Mutants of a minibinder against an Oceanobacillus Spo0E-like protein

The target is a Spo0E-like sporulation regulatory protein from Oceanobacillus.

Target sequence: MTDIIARFEIEKQCYIDCHLRGISAIHRGDYQEMDLCLKDARKSLIAMQNLEIEYKLHKEIKDLAQCATTGIVLQNIVDSIEQNHQQFMRSRI

Starting binder sequence: SDEEYKAYRRFLKKVIKILKSIVKVNKDAKNGDDSDESEKKIAKLIKELKKENRDFQEIIRRQ

Backbone model:
Amino acid sequence: MTDIIARFEIEKQCYIDCHLRGISAIHRGDYQEMDLCLKDARKSLIAMQNLEIEYKLHKEIKDLAQCATTGIVLQNIVDSIEQNHQQFMRSRI
Amino acid sequence: SDEEYKAYRRFLKKVIKILKSIVKVNKDAKNGDDSDESEKKIAKLIKELKKENRDFQEIIRRQ
Repeated sequence: MTDIIARFEIEKQCYIDCHLRGISAIHRGDYQEMDLCLKDARKSLIAMQNLEIEYKLHKEIKDLAQCATTGIVLQNIVDSIEQNHQQFMRSRI
Repeated sequence: SDEEYKAYRRFLKKVIKILKSIVKVNKDAKNGDDSDESEKKIAKLIKELKKENRDFQEIIRRQ
């Protein structure tokens, strides 16, 4: 879950930076760069939306595991499931 | 890709379904006299959870 939050903040900053670069591009009359900035901003927006869904699913898994009261074996499996997110995100880079 | 995100979400939803079943078995057991049957159900659900996690880890590894 900490990984998902950190990645969300990175994408949020990328989204903001893309719009700032686009404003600079318009002032310089570089409309090709502005178009690329909008495309990059859209990619960051989609990534933020996906990370929000993934965060909610991982939070539900964590909450359910606490309610299950089955001890350390279940918690180890849940920890492994949460760490899959880092490996999943690496396969996308 | 969109297909990879869909597979990841399907995996997480399967995990949630299994965990909900474990919680239900635990709730039923605390009111009942069938602790041996509850232990068998939980062990089977944990085994299923381990299998789902292994299957998904294999998909990630092949990427």

Every structure and binding outcome described here is a computational prediction, not a measurement.

The starting binder is the first template, meaning the best design so far. Against it, Y8V/K20N/K50W greatly underperforms in silico. In binder helix 1, Val8 still meets target Glu54, His85 and Phe88 but loses the tyrosine's hydrogen bond to His58, and neutral Asn20 gives up the salt bridge to target Glu60. In helix 2, Trp50 adds contact with target Ser80. The lost polar pairings plausibly outweigh this gain.

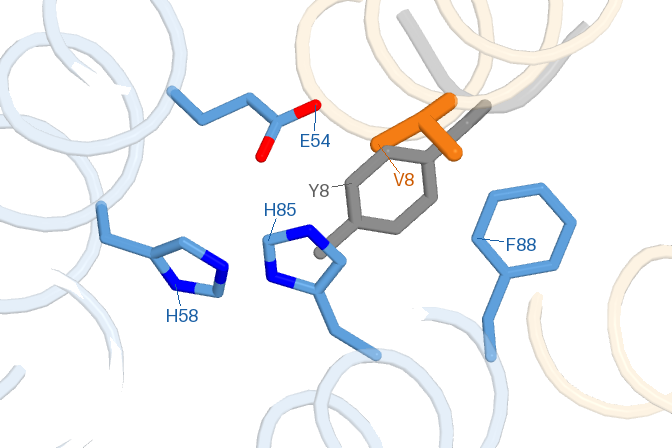
Y8V beside target Glu54, His58, His85 and Phe88, with the old side chain gray, the new one orange and target residues blue. In every panel, a dashed line is a polar contact in that particular model; only those that persist from model to model count as bonds in the text.

Y5H/V23G is far less likely to bind, by the model. Binder His5 trades the tyrosine's hydrogen bond to target Arg92 for one to Glu54. Further along helix 1, Gly23 has no side chain to fill the valine's place against target Cys67 and Ala68. Glycine also tends to weaken helices, making it a reasonable suspect.

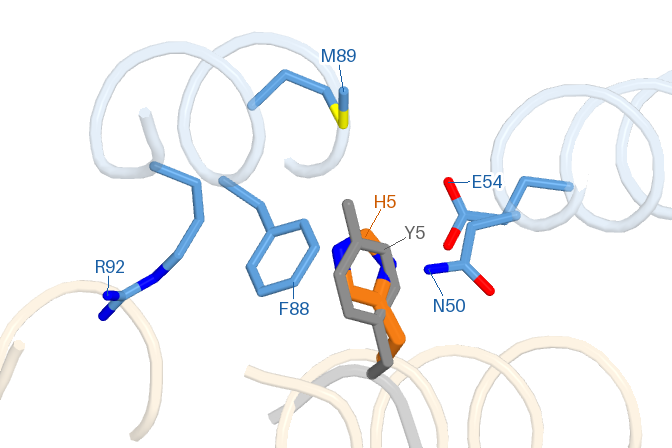
Y5H with target Asn50, Glu54, Phe88, Met89 and Arg92.

With S1N/N53Q/Q63M, predicted binding is reduced. The new terminal residues add little beyond contact between binder Met63 and target Phe88. In helix 2, Gln53 keeps the asparagine's hydrogen bond to target Ser80 but loses Asn84 and Ile81, while binder Gln57 loses its hydrogen bonds to target Ser80 and Asn84. The longer amide may fit this polar network poorly.

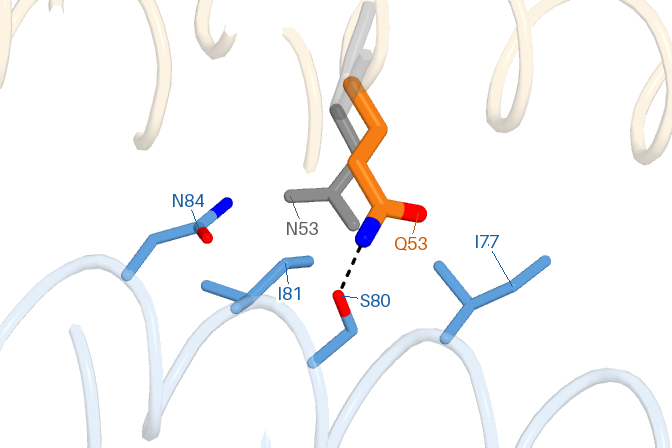
N53Q with target Ile77, Ser80, Ile81 and Asn84.

S1A/F56L is predicted to destabilize the complex severely. Neither serine nor alanine at the binder's N terminus holds a lasting contact, and Leu56 in helix 2 meets target Asn84 as the phenylalanine did. Elsewhere, binder Tyr5, Tyr8 and Leu49 lose contacts with target Arg92, Glu54 and Ile81, respectively. Removing the ring may shift the helices, but the local contacts do not explain so large an effect.

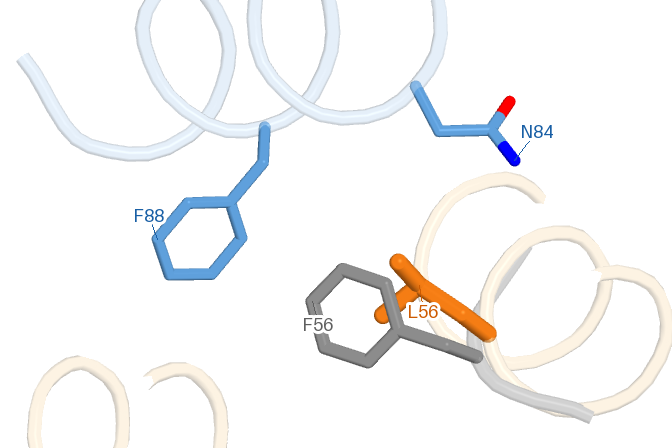
F56L with target Asn84 and Phe88.

Y5T/R9Q/F11Y outperforms the template in silico and replaces it. All three mutations lie in helix 1. Thr5 retains only target Asn50, giving up Glu54, Phe88 and Arg92. Gln9 keeps the arginine's hydrogen bond to target Asn50 and adds one to Glu54, and Tyr11 exchanges contact with target Ile81 for a hydrogen bond to Asn84. Binder Tyr8 also gains a hydrogen bond to target His85. Better polar pairing probably helps, although no single mutation can be credited.

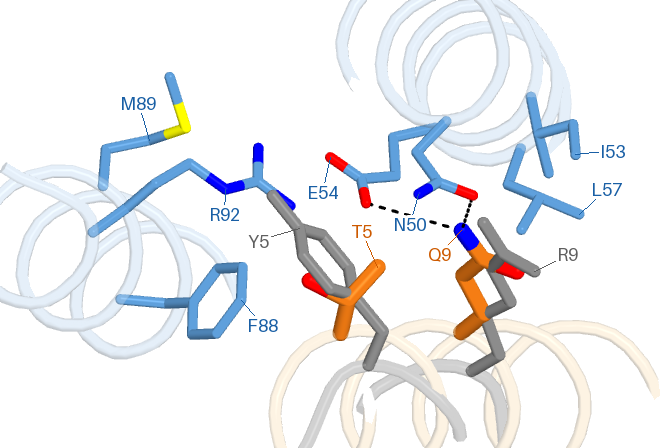
Y5T and R9Q with target Asn50, Ile53, Glu54, Leu57, Phe88, Met89 and Arg92.

Predicted binding is sharply reduced for Y8L/I16Y/I22K, which the model cannot place reliably on the target. In the template, binder Tyr8 hydrogen-bonds to target His58 and His85, Ile16 nestles among target Leu57, Glu60, Ile61 and Leu64, and Ile22 grazes target Ala68 and Leu74. Losing the hydroxyl, crowding position 16 or bringing a charge near nonpolar surface could each contribute.

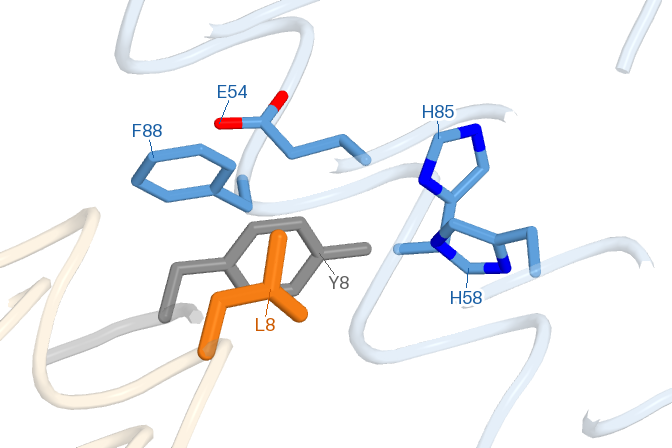
Y8L, with the mutant overlaid on the template's pose, beside target Glu54, His58, His85 and Phe88.

The model finds Y11L/V23K much less likely to bind. Binder Leu11 cannot form the tyrosine's hydrogen bond to target Asn84 and drops out of the interface. Lys23 only skims target Leu64 and Ala68, whereas valine sat against Cys67 and Ala68. Together with the glycine mutant, this suggests that position 23 suits a compact hydrophobic side chain.

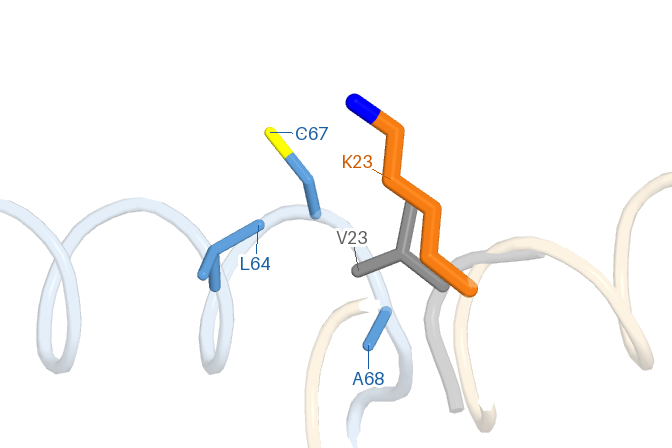
V23K with target Leu64, Cys67 and Ala68.

Y8R/K13R/I60V underperforms in silico. Binder Arg8 forms a salt bridge to target Glu54 but abandons His58 and His85, and binder Tyr11 loses target Asn84. Arg13 lies against target Leu57 just as the lysine did, while the shorter Val60 in helix 2 no longer reaches target Gln87 or Phe88. The new charge pair apparently does not make up for these losses.

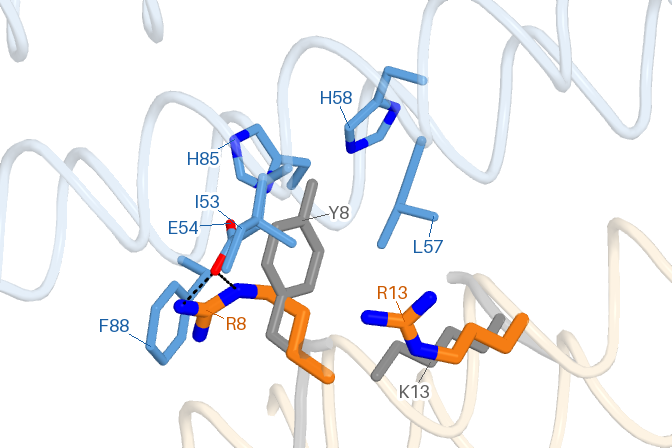
Y8R and K13R with target Ile53, Glu54, Leu57, His58, His85 and Phe88.

Y8L/Q9F/K13I is predicted to destabilize the complex. Binder Leu8 and Phe9 cover much the same surface as their predecessors, but without the hydrogen bonds to target His58 and His85 or to Asn50 and Glu54. Binder Ile13 makes only glancing contact with target Leu57. This part of the target appears to need polar partners as well as surface coverage.

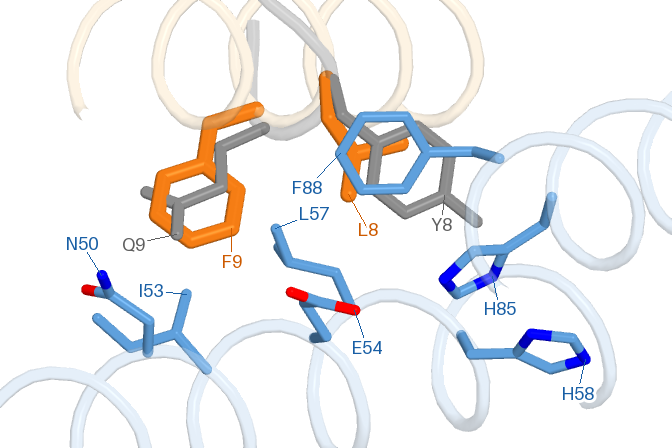
Y8L and Q9F with target Asn50, Ile53, Glu54, Leu57, His58, His85 and Phe88.

V15Y/I16F is far less likely to bind, by the model, and yields no dependable arrangement of the complex. In the template, Val15 and Ile16 in the middle of binder helix 1 share target Ile61, with Val15 also meeting Ile81 and Ile16 reaching Leu57, Glu60 and Leu64. Aromatic rings are probably too bulky for this close, largely aliphatic fit.

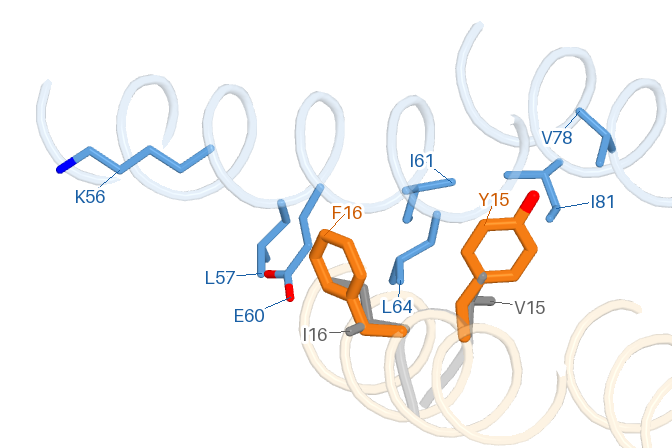
I16F and V15Y, with the mutant overlaid on the template's pose, beside target Lys56, Leu57, Glu60, Ile61, Leu64, Val78 and Ile81.

For Y8L/Q9N, predicted binding is greatly reduced. Binder Leu8 again lacks hydrogen bonds to the target histidines, and binder Leu12 loses target His58. Asn9 retains an amide but rests against target Leu57 instead of bonding to Asn50 and Glu54. Being a methylene shorter than glutamine, it may be unable to reach them.

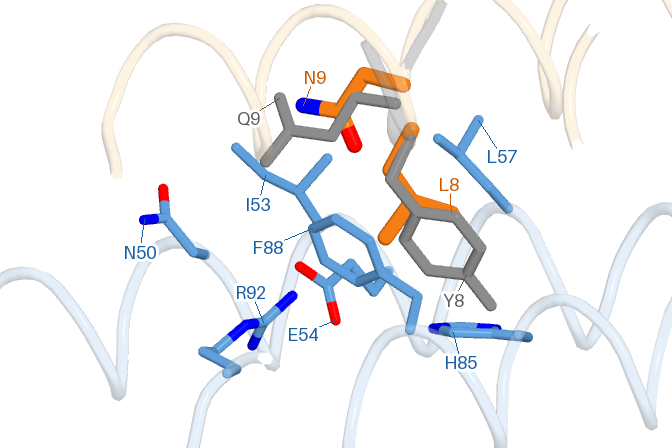
Y8L and Q9N with target Asn50, Ile53, Glu54, Leu57, His85, Phe88 and Arg92.

K20R/N26Q is more likely to bind, by the model, and becomes the template. Binder Arg20 preserves the lysine's salt bridge to target Glu60 and its contact with Leu64. Asn26 was hydrogen-bonded to Thr69 in a target loop; Gln26 bonds to that residue's backbone and lies against Ala68. The guanidinium group or the longer amide may offer better geometry, but the contacts change little and the two effects are not separated.

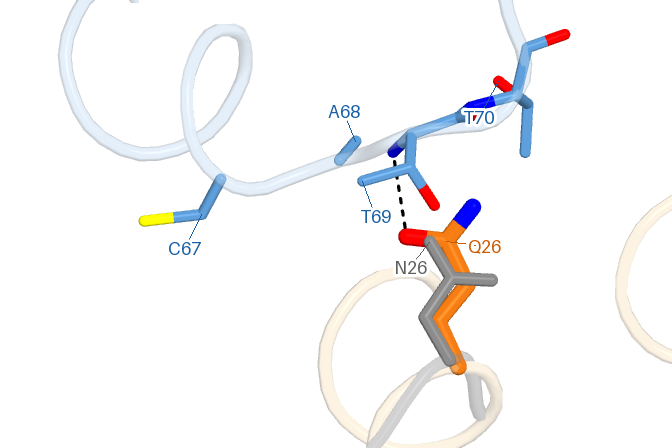
N26Q with target Cys67, Ala68, Thr69 and Thr70.

Q9A/L19K/N53Q underperforms by a wide margin in silico, and its position on the target is uncertain. Binder Ala9 cannot make the glutamine's hydrogen bonds to target Asn50 and Glu54, and Gln53 replaces an asparagine that had a backbone hydrogen bond with target Asn84. Lys19 puts a charge where leucine met target Ile61 and Leu64, which is likely to be costly on so hydrophobic a surface.

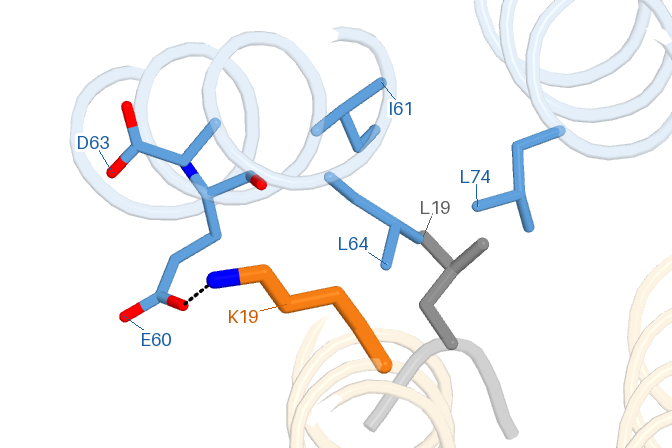
L19K with target Glu60, Ile61, Asp63, Leu64 and Leu74.

Predicted binding is reduced by I42Q/F56D. Both mutations make hydrophobic positions in helix 2 polar. Gln42 only brushes target Thr70, which the isoleucine rested against, and Asp56 keeps just a trace of the phenylalanine's contact with target Asn84 and none with Phe88. Binder Tyr8 also loses its hydrogen bond to target His85. As with F56L, the ring may be needed to support this end of the interface.

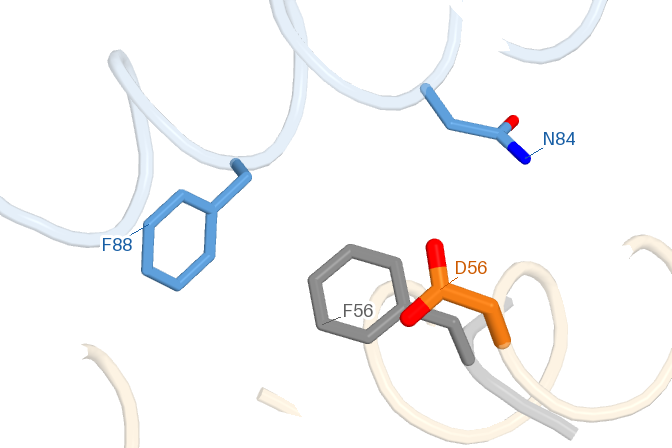
F56D with target Asn84 and Phe88.

E4A/I60M leaves predicted binding essentially unchanged, and the template is kept. Binder residue 4 hardly meets target Phe88 as either glutamate or alanine. Met60 extends the isoleucine's contact with target Gln87 to Asn84 and Phe88, while binder Asn53 loses its backbone hydrogen bond with target Asn84. The gain and loss may cancel, or neither may matter much.

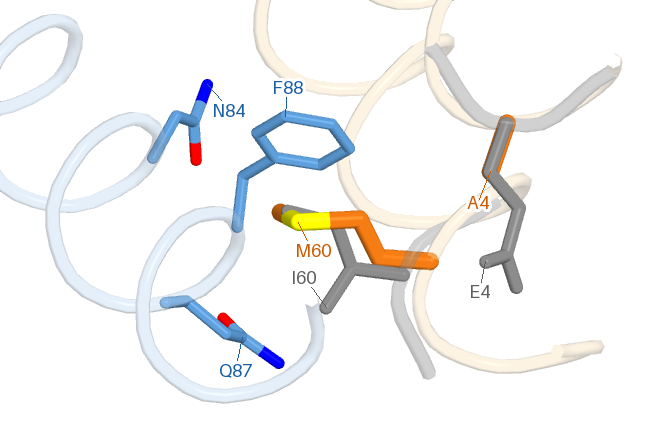
I60M and E4A with target Asn84, Gln87 and Phe88.

V15Y/I22R is predicted to destabilize the complex strongly, leaving no trustworthy binding mode. In the template, binder Val15 sits against target Ile61 and Ile22 is only marginally in contact with target Ala68. Tyrosine at 15 and a positive charge at 22 have each appeared in an earlier mutant with a similar result, so crowding, a misplaced charge or both could be responsible.

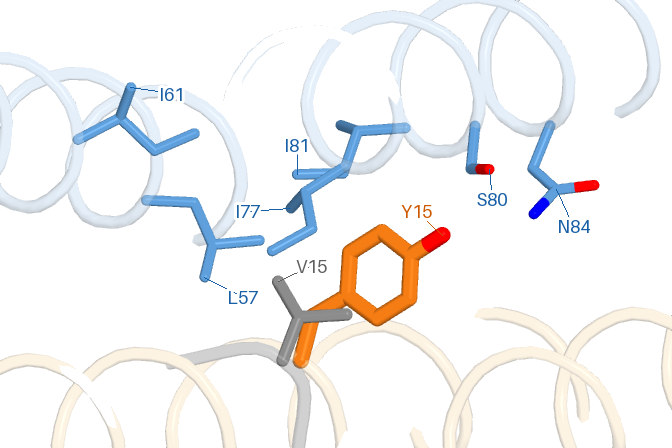
V15Y with target Leu57, Ile61, Ile77, Ser80, Ile81 and Asn84.

K47A/R62A performs about as well as the template in silico and is not carried forward. Neither helix 2 position engages the target consistently, before or after mutation. These charges seem dispensable for the modelled interface, and alanine is easily accommodated in a helix.

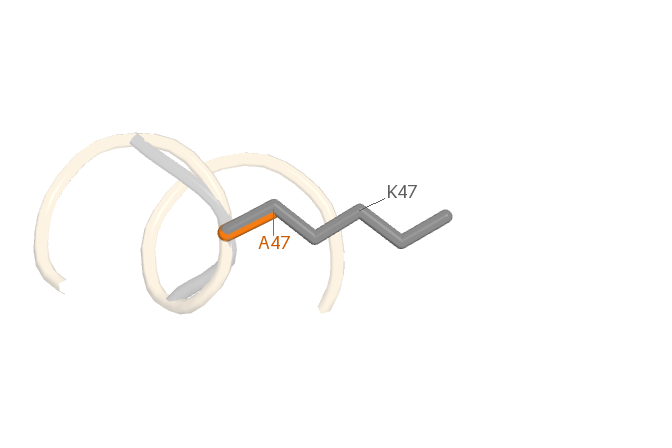
K47A, with no target residue near enough to be drawn.

With E4A/I42V, predicted binding is about the same, and the template stays. Binder Ala4 again just grazes target Phe88, while the shorter Val42 loses the isoleucine's contact with target Thr70. That contact therefore seems to contribute little, which points to F56D as the likelier cause of the decline in I42Q/F56D.

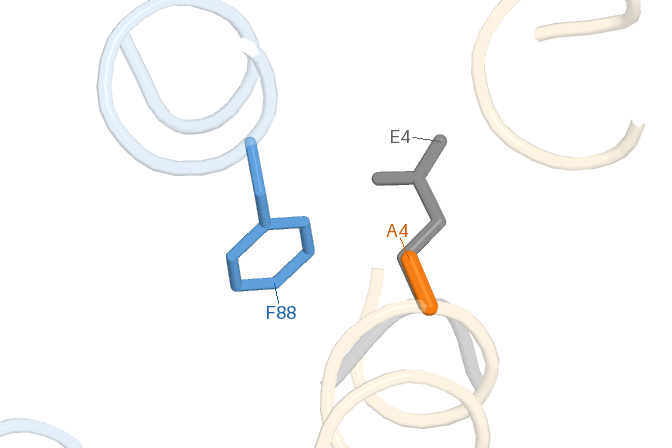
E4A with target Phe88.

The best design overall carries Y5T/R9Q/F11Y/K20R/N26Q. By the model, it is far more likely to bind than the starting binder, and its interface is predicted with confidence.

Final binder sequence: SDEETKAYQRYLKKVIKILRSIVKVQKDAKNGDDSDESEKKIAKLIKELKKENRDFQEIIRRQ

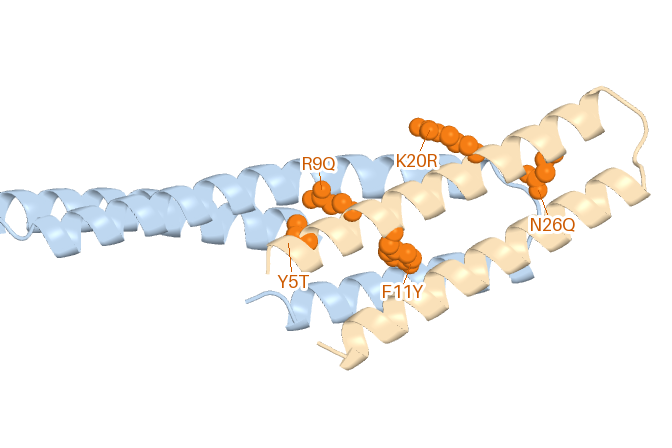
The final complex, with the target pale blue, the binder pale orange and side chains that differ from the start as orange spheres.

The predictions favor a binder whose first helix lays an aliphatic strip along target Leu57, Ile61 and Leu64, using Leu12, Val15, Ile16 and Leu19, with Val23 continuing it to target Cys67 and Ala68. Polar groups of suitable reach flank this strip. At one end, binder Tyr8 bonds to target His58 and His85, Gln9 to target Asn50 and Glu54, and Tyr11 to target Asn84. Toward the other, binder Arg20 pairs with target Glu60, and Gln26 with the backbone of target Thr69. Helix 2 covers target Ile77 with Ile46, Leu49 and Lys50, and surrounds target Asn84 with the amides of Asn53 and Gln57 and the ring of Phe56.

The predictions disfavor replacing binder Tyr8 or Phe56, removing or shortening the amide at 9, aromatics at 15 or 16, positive charges at 19, 22 or 23, glycine at 23 and glutamine at 53. Because these mutations were always made alongside others, their individual effects remain inferences. Alanine at 4, 47 and 62, valine at 42 and methionine at 60 appear to be tolerated, with no predicted gain.